The target was a thioesterase superfamily protein from Pseudovibrio: MAVSKSDLEKYASVTTDKLRYCDADSQGHVNNAVFSTFLETGRTELFIHEKLNLFTKTSGFALANLNMDFLRPVFWPGEVQIYTGISKIGGSSLELHQLVIQNNEIAASAKTTMVQIDLTTNKAKKFTDDIRQELSNYLL

The starting binder was a nanobody of 116 residues: QVQLQESGGGLVQAGGSLRLSCAASGNTSGIRVMGWYRQAPGKEREFVAGINDDNTNYADSVKGRFTISRDNAKNTVYLQMNSLKPEDTAVYYCAAFEPRKGEKYWGQGTQVTVSS

Here is the predicted structure of the unmutated complex.
Amino acid sequence: MAVSKSDLEKYASVTTDKLRYCDADSQGHVNNAVFSTFLETGRTELFIHEKLNLFTKTSGFALANLNMDFLRPVFWPGEVQIYTGISKIGGSSLELHQLVIQNNEIAASAKTTMVQIDLTTNKAKKFTDDIRQELSNYLL
Amino acid sequence: QVQLQESGGGLVQAGGSLRLSCAASGNTSGIRVMGWYRQAPGKEREFVAGINDDNTNYADSVKGRFTISRDNAKNTVYLQMNSLKPEDTAVYYCAAFEPRKGEKYWGQGTQVTVSS
Repeated sequence: MAVSKSDLEKYASVTTDKLRYCDADSQGHVNNAVFSTFLETGRTELFIHEKLNLFTKTSGFALANLNMDFLRPVFWPGEVQIYTGISKIGGSSLELHQLVIQNNEIAASAKTTMVQIDLTTNKAKKFTDDIRQELSNYLL
Repeated sequence: QVQLQESGGGLVQAGGSLRLSCAASGNTSGIRVMGWYRQAPGKEREFVAGINDDNTNYADSVKGRFTISRDNAKNTVYLQMNSLKPEDTAVYYCAAFEPRKGEKYWGQGTQVTVSS
């Protein structure tokens, strides 16, 4: 399934992950469990490295839900691109839409729910108005 | 690289209306978010309204009175300001944002003055 460039440009973050020999089975198919690692790389690049600095000494994020459709196999050798965008902003949670792409075809599509956590209490922490405004700039 | 041009500011009596426009030009292919900020004398610049493809967002102080809209074909955003109050007096700045690049662009500003 090929994807249009205009659809991909809506996603705030794209990153590349190089495939490892150990990620694949004897036929070169990347194991399904590794896809969750691809998705984590995409989230980390969006939240920490590239755009949003949401992790602090007192604030973190926990993965609350991951719903993933496996659409095509991913083959070693090579690389994947991971697209990550925000689809919904809750009080203390974000819903993300993520795509794993190899050779311009979607291999996996996921909806991921992240919850902001106060690291000192380990409880959900509401976004401030300033943070909510900044997050809204990245909505799909 | 991207240039923003505001228009439509001016003087209006309290209770009146104005419509601001902001046209984006240059390399606009990555611009997905446009909006308006304002800065009154002696105050910090504050968010007023924003729009992307499917979503609008407003500051609480303007909800119900201001409406943002966008003409995607022209890369132009509009701010319809109704029921204006003296507190709305400010320089209004157009802003555009490229989420992929993380770049924010600003216009030169247009003065809005609401007399009592």

Numbering runs sequentially along each chain, with no antibody scheme applied. All structures and binding effects described here were computed, not measured.

The site brought together the target's early residues, Leu8 to Val14, a loop around Lys51, and a late helix carrying Gln133, Asn137 and Tyr138 that ran out into Leu139 and Leu140. In the binder's CDR1, Arg32 hydrogen-bonded to the target backbone at Lys10 and Leu139, and Val33 lay against target Asn137. In CDR2, Asn52 also bonded to the Leu139 backbone, while Asn57 and framework Phe47 met target Gln133. CDR3 contributed Phe97, Pro99 and Arg100.

The first trial, R100H, was predicted to bind better than the starting design. Binder Arg100 had hydrogen-bonded to the target backbone at Leu8 and Tyr11, rested on Val14, and bonded through its own backbone to Lys51. The shorter histidine simply lay against target Glu9. The pose shifted, however, adding hydrogen bonds from binder Asn52 to the target's Ser136 backbone and from the binder's Asp60 backbone to target Asp129, so the gain may have come from repositioning. This design became the running best.

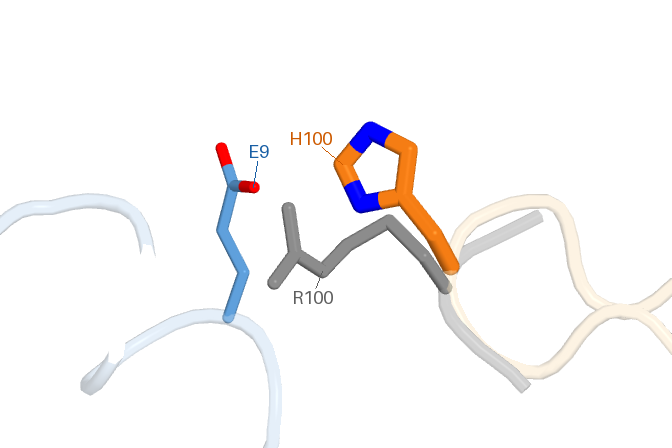
R100H beside target Glu9, with the old binder laid onto the new pose; in close-ups the old side chain is gray, the new one orange and target residues blue. These views use one predicted model apiece and draw its polar contacts as dashes; a bond that most other predictions lack is treated as absent in the text.

It was through N55R/P99A/H100R/G102H that the binder was next modified, and its predicted affinity rose. In another shifted pose, Arg55 of CDR2 reached the target backbone at Leu139 and Leu140, where asparagine had only grazed Leu139. In CDR3, Ala99 settled against target Tyr138, Arg100 recovered its contacts with Leu8, Tyr11 and Val14, and His102 both packed against and hydrogen-bonded to Tyr138, where glycine had made no lasting contact. The bond to target Asp129 was lost. No single mutation could be credited, and all four were carried forward.

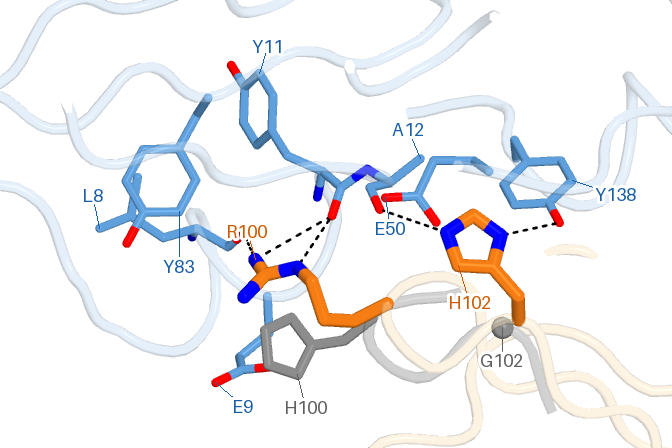
H100R and G102H near target Leu8, Tyr11 and Tyr138, with the old binder laid onto the new pose.

Under N52E, predicted affinity moved sharply downward. Binder Asn52 had hydrogen-bonded to the target backbone at Ser136 and Leu139, and the variant could not be placed reliably. An amide can donate hydrogen bonds to backbone carbonyls, whereas the longer, negatively charged glutamate cannot, which may explain the loss. The mutation was dropped.

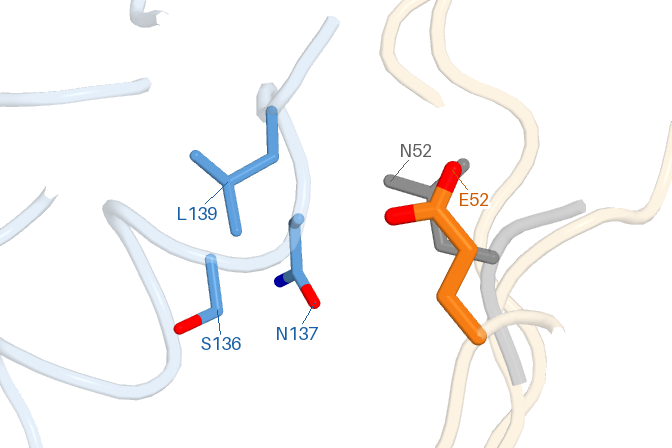
N52E beside target Ser136, Asn137 and Leu139.

The thing to know about V33G/H102G/K104R is that it greatly weakened the modelled interaction. The glycines removed the side chains that had met target Asn137 and Tyr138, while arginine kept the charge of binder Lys104, which had formed a salt bridge with target Glu134. No dependable pose emerged. Lost packing and looser loops were plausible causes, and the running best stood.

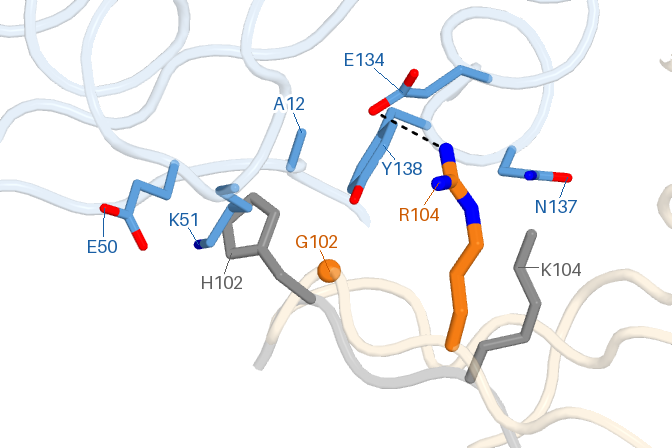
H102G and K104R near target Lys51, Glu134 and Tyr138.

Against the running best, V33I/D53S/N57E/F97Q was predicted to be worse. Binder Ile33 still met target Asn137, Ser53 made no stable contact, and Glu57 traded a hydrogen bond to target Gln133 for a salt bridge with Arg132. Gln97 kept phenylalanine's contact with target Asn137 but lost Tyr138. As the pose moved, CDR3 found new contacts with both, but binder Arg32 no longer packed against target Lys10, Ala99 left Tyr138, and Arg100 lost its bond to Leu8. The gains apparently did not repay the losses, and the set was discarded.

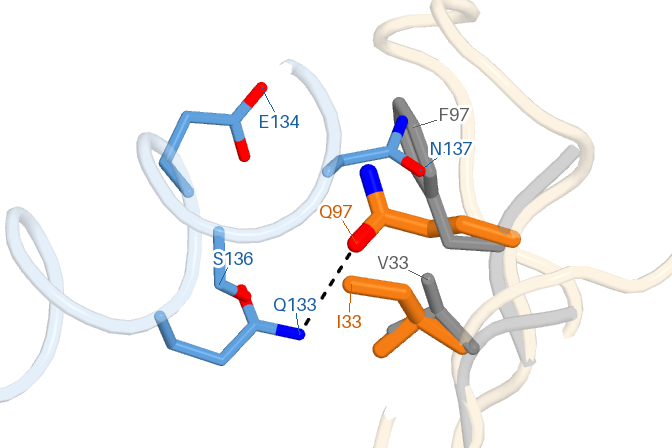
F97Q and V33I near target Gln133 and Asn137, with the old binder laid onto the new pose.

With R32N as the only modification, predicted affinity rose markedly. In the running best, binder Arg32 had leaned on target Lys10 and hydrogen-bonded to the Leu139 backbone. Asparagine kept both contacts and added a bond to the Lys10 backbone, bridging the two ends of the target chain. Elsewhere, binder Ser29 gained a hydrogen bond to target Glu9 and Ala99 met target Ala12, although the salt bridge to Glu134 disappeared. A short, neutral amide probably suited this backbone better than a long cation beside a lysine. The mutation was kept.

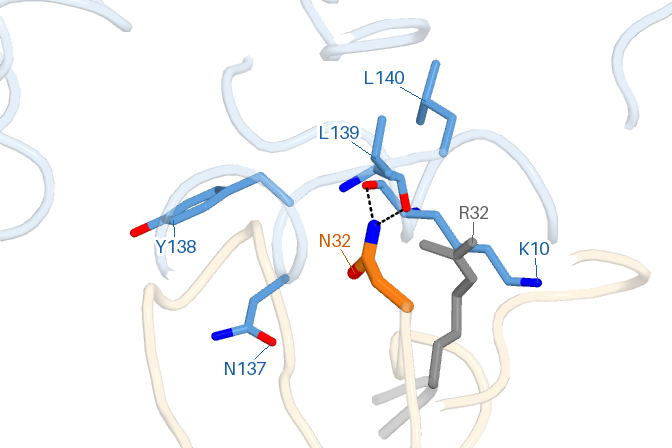
R32N among target Lys10, Tyr138 and Leu139.

Under N52L/R55L/R100V, computed affinity dropped steeply, and no trustworthy pose was found. All three original binder side chains had hydrogen-bonded to the target backbone: Asn52 at Leu139, Arg55 at Leu140, and Arg100 at Leu8 and Tyr11. Hydrocarbon side chains cannot make such bonds, a likely reason for the decline. None was retained.

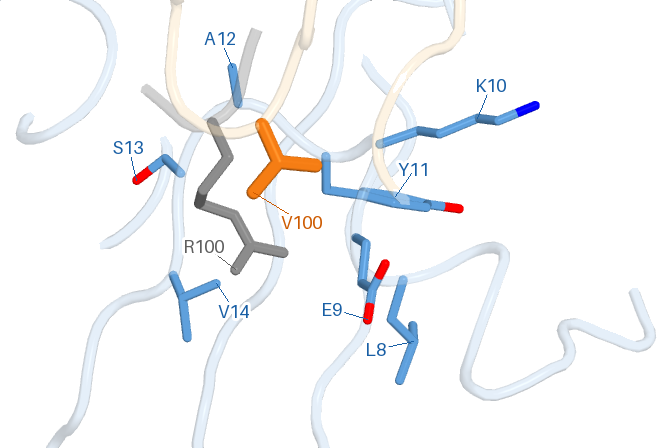
R100V near target Leu8, Tyr11 and Val14, with the variant laid onto the earlier pose.

The notable thing about H102Y was that it greatly weakened predicted binding. Tyrosine at this CDR3 position still packed against target His49, Lys51 and Tyr138, but histidine's hydrogen bond to Tyr138 was gone. A new bond from binder Asn52 to the target's Leu140 backbone did not compensate. The comparison suggested that a well-placed ring nitrogen mattered beyond aromatic packing alone, and histidine stayed.

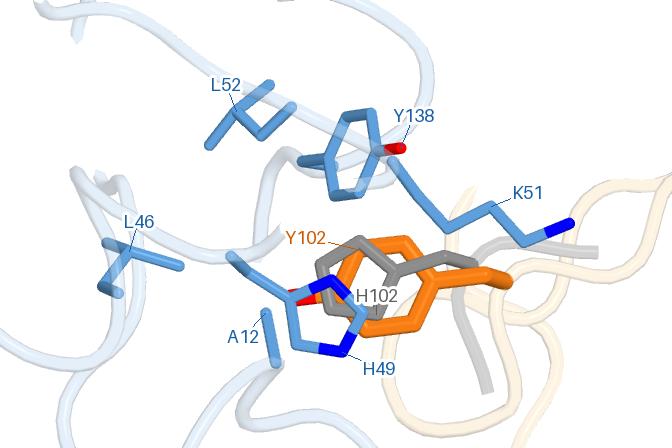
H102Y among target His49, Lys51 and Tyr138.

Compared with the running best, N32M was predicted to be far worse and was set aside. Methionine has no amide with which to reproduce binder Asn32's bonds to the target backbone at Lys10 and Leu139. That was the likely cost, though the variant's placement was too uncertain to show it.

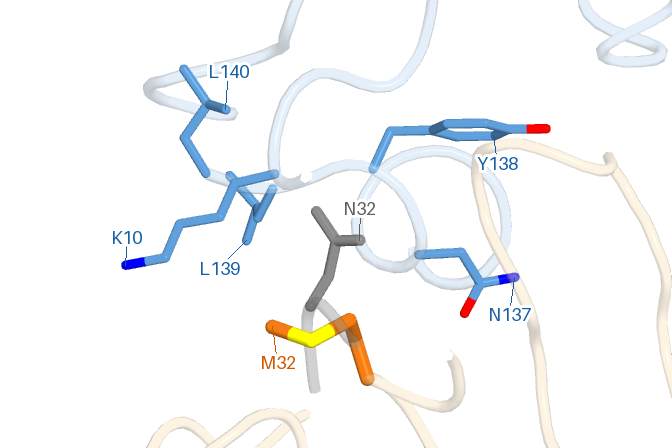
N32M beside target Lys10 and Leu139.

The binder was then modified through N32L/N52H/R55T, and its expected affinity fell a long way, leaving no credible pose. The replaced residues had together held the target backbone at Lys10, Leu139 and Leu140. Leucine is close to asparagine in size but nonpolar, histidine is bulkier, and threonine lacks arginine's reach. Any of these could have contributed, and all were rejected.

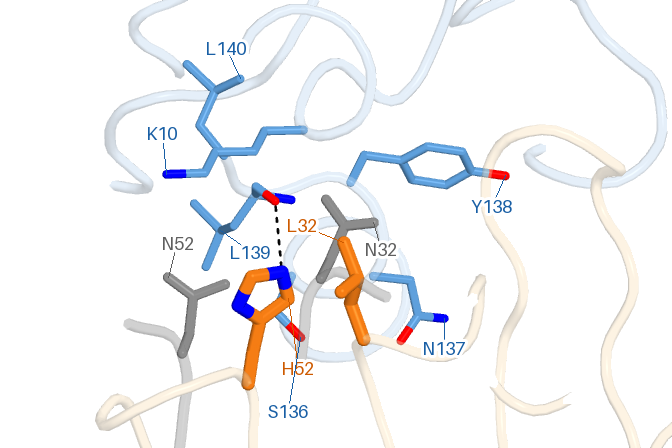
N32L and N52H near target Lys10, Ser136 and Leu139.

Under F97Y, predicted affinity moved downward. Phe97 in CDR3 had rested against target Asn137 and Tyr138, whereas tyrosine kept only Asn137. Binder Arg55 gained a bond to the target's Ser87 backbone without redeeming the design. As with glutamine earlier, a more polar side chain lost the Tyr138 contact, suggesting that a plain ring fitted best. Phenylalanine remained.

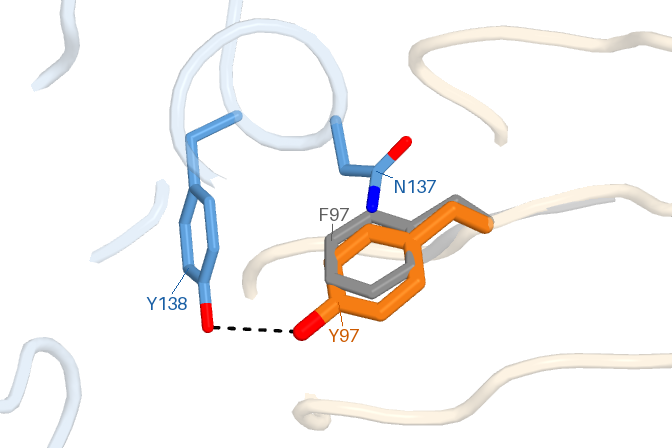
F97Y beside target Asn137 and Tyr138.

The main point about G30D is that it severely weakened the computed interaction. Gly30 in CDR1 had only brushed target Glu9 and Lys10, and the variant had no reliable pose, so the contacts did not explain the result. Repulsion from Glu9, or a loop shape that required glycine, were both possible. The glycine was kept.

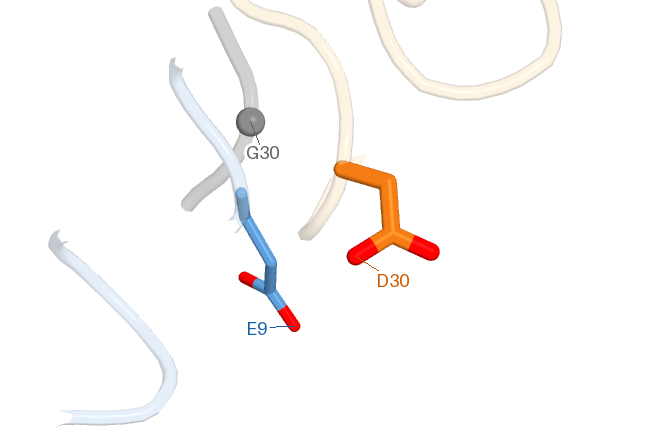
G30D near target Glu9.

Set against the running best, T28I/V33S/D53S was predicted to be better. Binder Ser33 hydrogen-bonded to target Asn137, where valine had merely packed, giving that amide a polar partner. Neither Ile28 in CDR1 nor Ser53 in CDR2 held a lasting contact, though Asp53 had grazed target Lys10. Binder Asn32 also gained a bond to the target's Tyr138 backbone, and Arg55 came to rest on target Leu139. The small serine at 33 may have allowed a closer fit, but its effect was not isolated. All three mutations were carried forward.

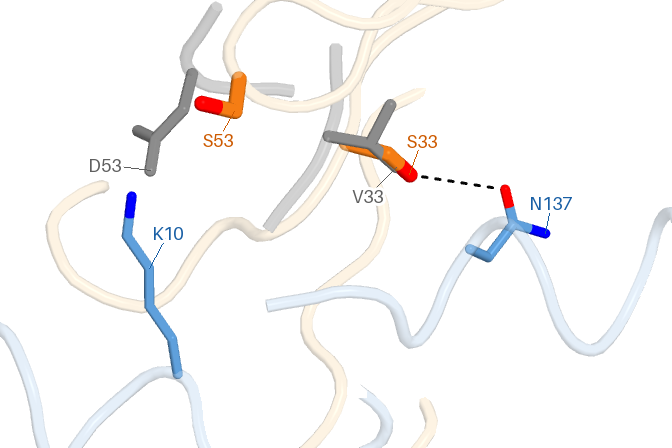
V33S and D53S with target Lys10 and Asn137.

It was through N32G/F97Y/R100L that this design was altered, and its predicted affinity fell heavily. The binder lost the Asn32 amide and the Arg100 guanidinium, both partners of the target backbone, and took on a tyrosine already unfavorable alone. No secure pose remained to help apportion the loss, and the running best was unchanged.

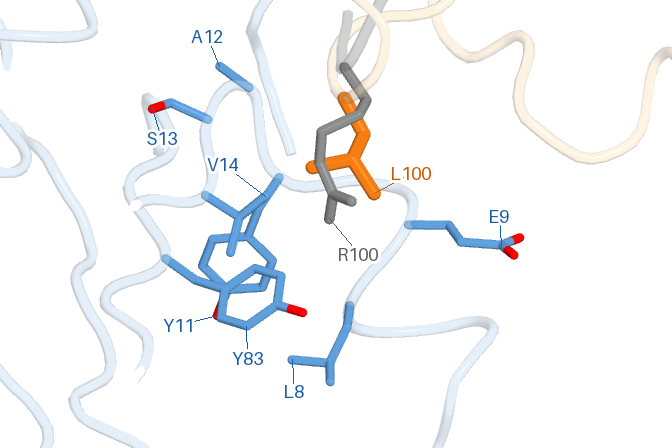
R100L near target Leu8, Tyr11 and Val14.

Under I31E/S33N/N57H/R100Y, modelled affinity moved far downward, and the pose was unresolved. Binder Ile31 had only skimmed target Lys10, but Ser33 and Asn57 had hydrogen-bonded to target Asn137 and Gln133, and Arg100 to the backbone at Leu8 and Tyr11. The replacements could still form hydrogen bonds, though perhaps not in the required geometry. The set was dropped.

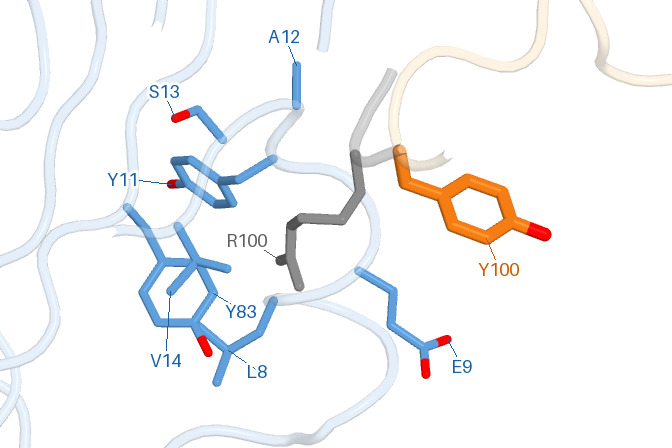
R100Y near target Leu8, Glu9, Tyr11 and Val14.

What mattered about N32P/N52L/R55Q/F97L was that it greatly weakened the predicted interaction. It changed all the binder side chains holding target Leu139 and Leu140, and removed the ring that lay against Asn137 and Tyr138. Proline may also have distorted CDR1. The variant could not be positioned with confidence and was not kept.

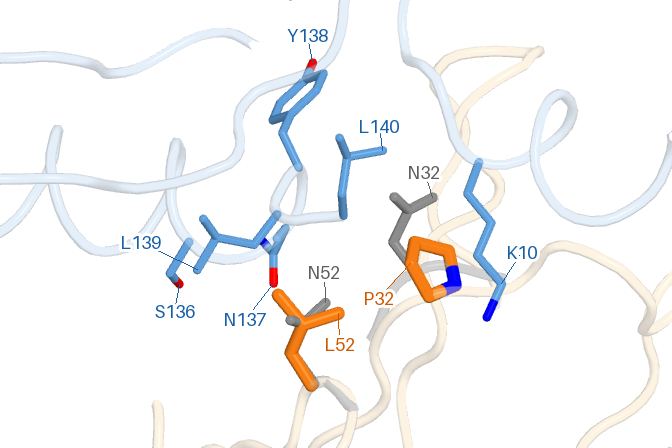
N32P and N52L near target Lys10 and Leu139, with the variant laid onto the earlier pose.

Relative to the running best, G30N/I31V/N32W/E103S was predicted to be far worse. Binder Gly30, Ile31 and Glu103 had made only glancing contacts around target Glu9, Lys10 and Lys51, whereas Asn32 had been closely engaged. A bulky indole in its place was a likely culprit, though losing Gly30 could also have mattered. With no convincing pose, this variant too was discarded.

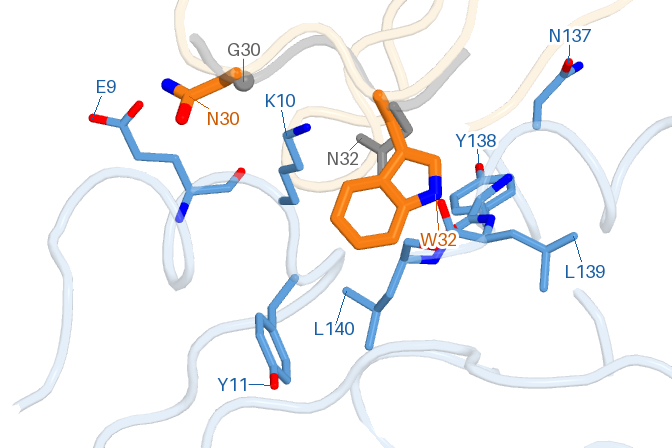
N32W and G30N near target Glu9, Lys10 and Leu139, with the variant laid onto the earlier pose.

When the binder was modified through G30D/I31P/A99D/R100F, its computed affinity fell sharply and its placement became uncertain. G30D had already been damaging alone. In addition, proline constrained CDR1, aspartate put a charge where binder Ala99 had nestled against target Ala12 and Tyr138, and phenylalanine could not replace Arg100's hydrogen bonds. These probably compounded the loss, and none was adopted.

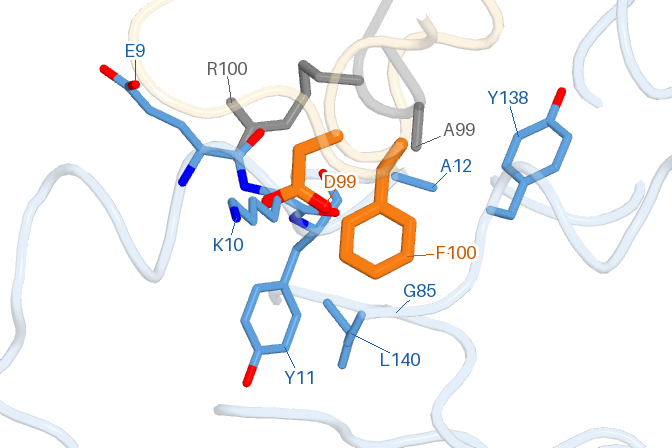
R100F and A99D near target Tyr11, Ala12 and Tyr138, with the variant laid onto the earlier pose.

The best design overall came from the thirteenth trial and differed from the start by T28I/R32N/V33S/D53S/N55R/P99A/G102H. It had a confidently modelled interface and was predicted to bind far better than the starting nanobody.

Its sequence was: QVQLQESGGGLVQAGGSLRLSCAASGNISGINSMGWYRQAPGKEREFVAGINSDRTNYADSVKGRFTISRDNAKNTVYLQMNSLKPEDTAVYYCAAFEARKHEKYWGQGTQVTVSS

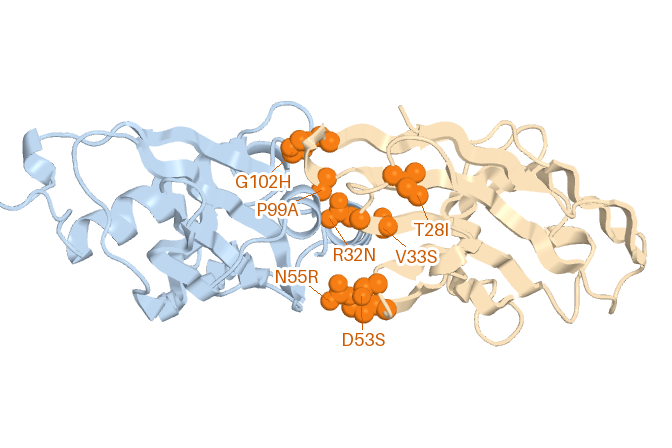
The final complex, with the target pale blue, the binder pale orange and side chains that differ from the start as orange spheres.

The predictions favored a binder that offered hydrogen bonds to the target's exposed backbone and closed around its Tyr138. The clearest preferences, each tested by single mutation, were for the binder's compact amides Asn32, bridging target Lys10 to Tyr138 and Leu139, and Asn52, holding Leu139; for His102, hydrogen-bonded to target Tyr138; and for the plain ring of Phe97 against Asn137 and Tyr138. With less direct support, they favored a small hydroxyl at binder position 33, a long donor at 55, an amide at 57 and a small nonpolar residue at 99. Binder Arg100 held the target backbone at Leu8 and Tyr11, although histidine had bettered it in the starting context and its other replacements came only in combinations. The predictions argued against acids at binder positions 30 and 52, tyrosine at 97 or 102, and exchanging the backbone-binding amides for hydrophobic or bulky side chains.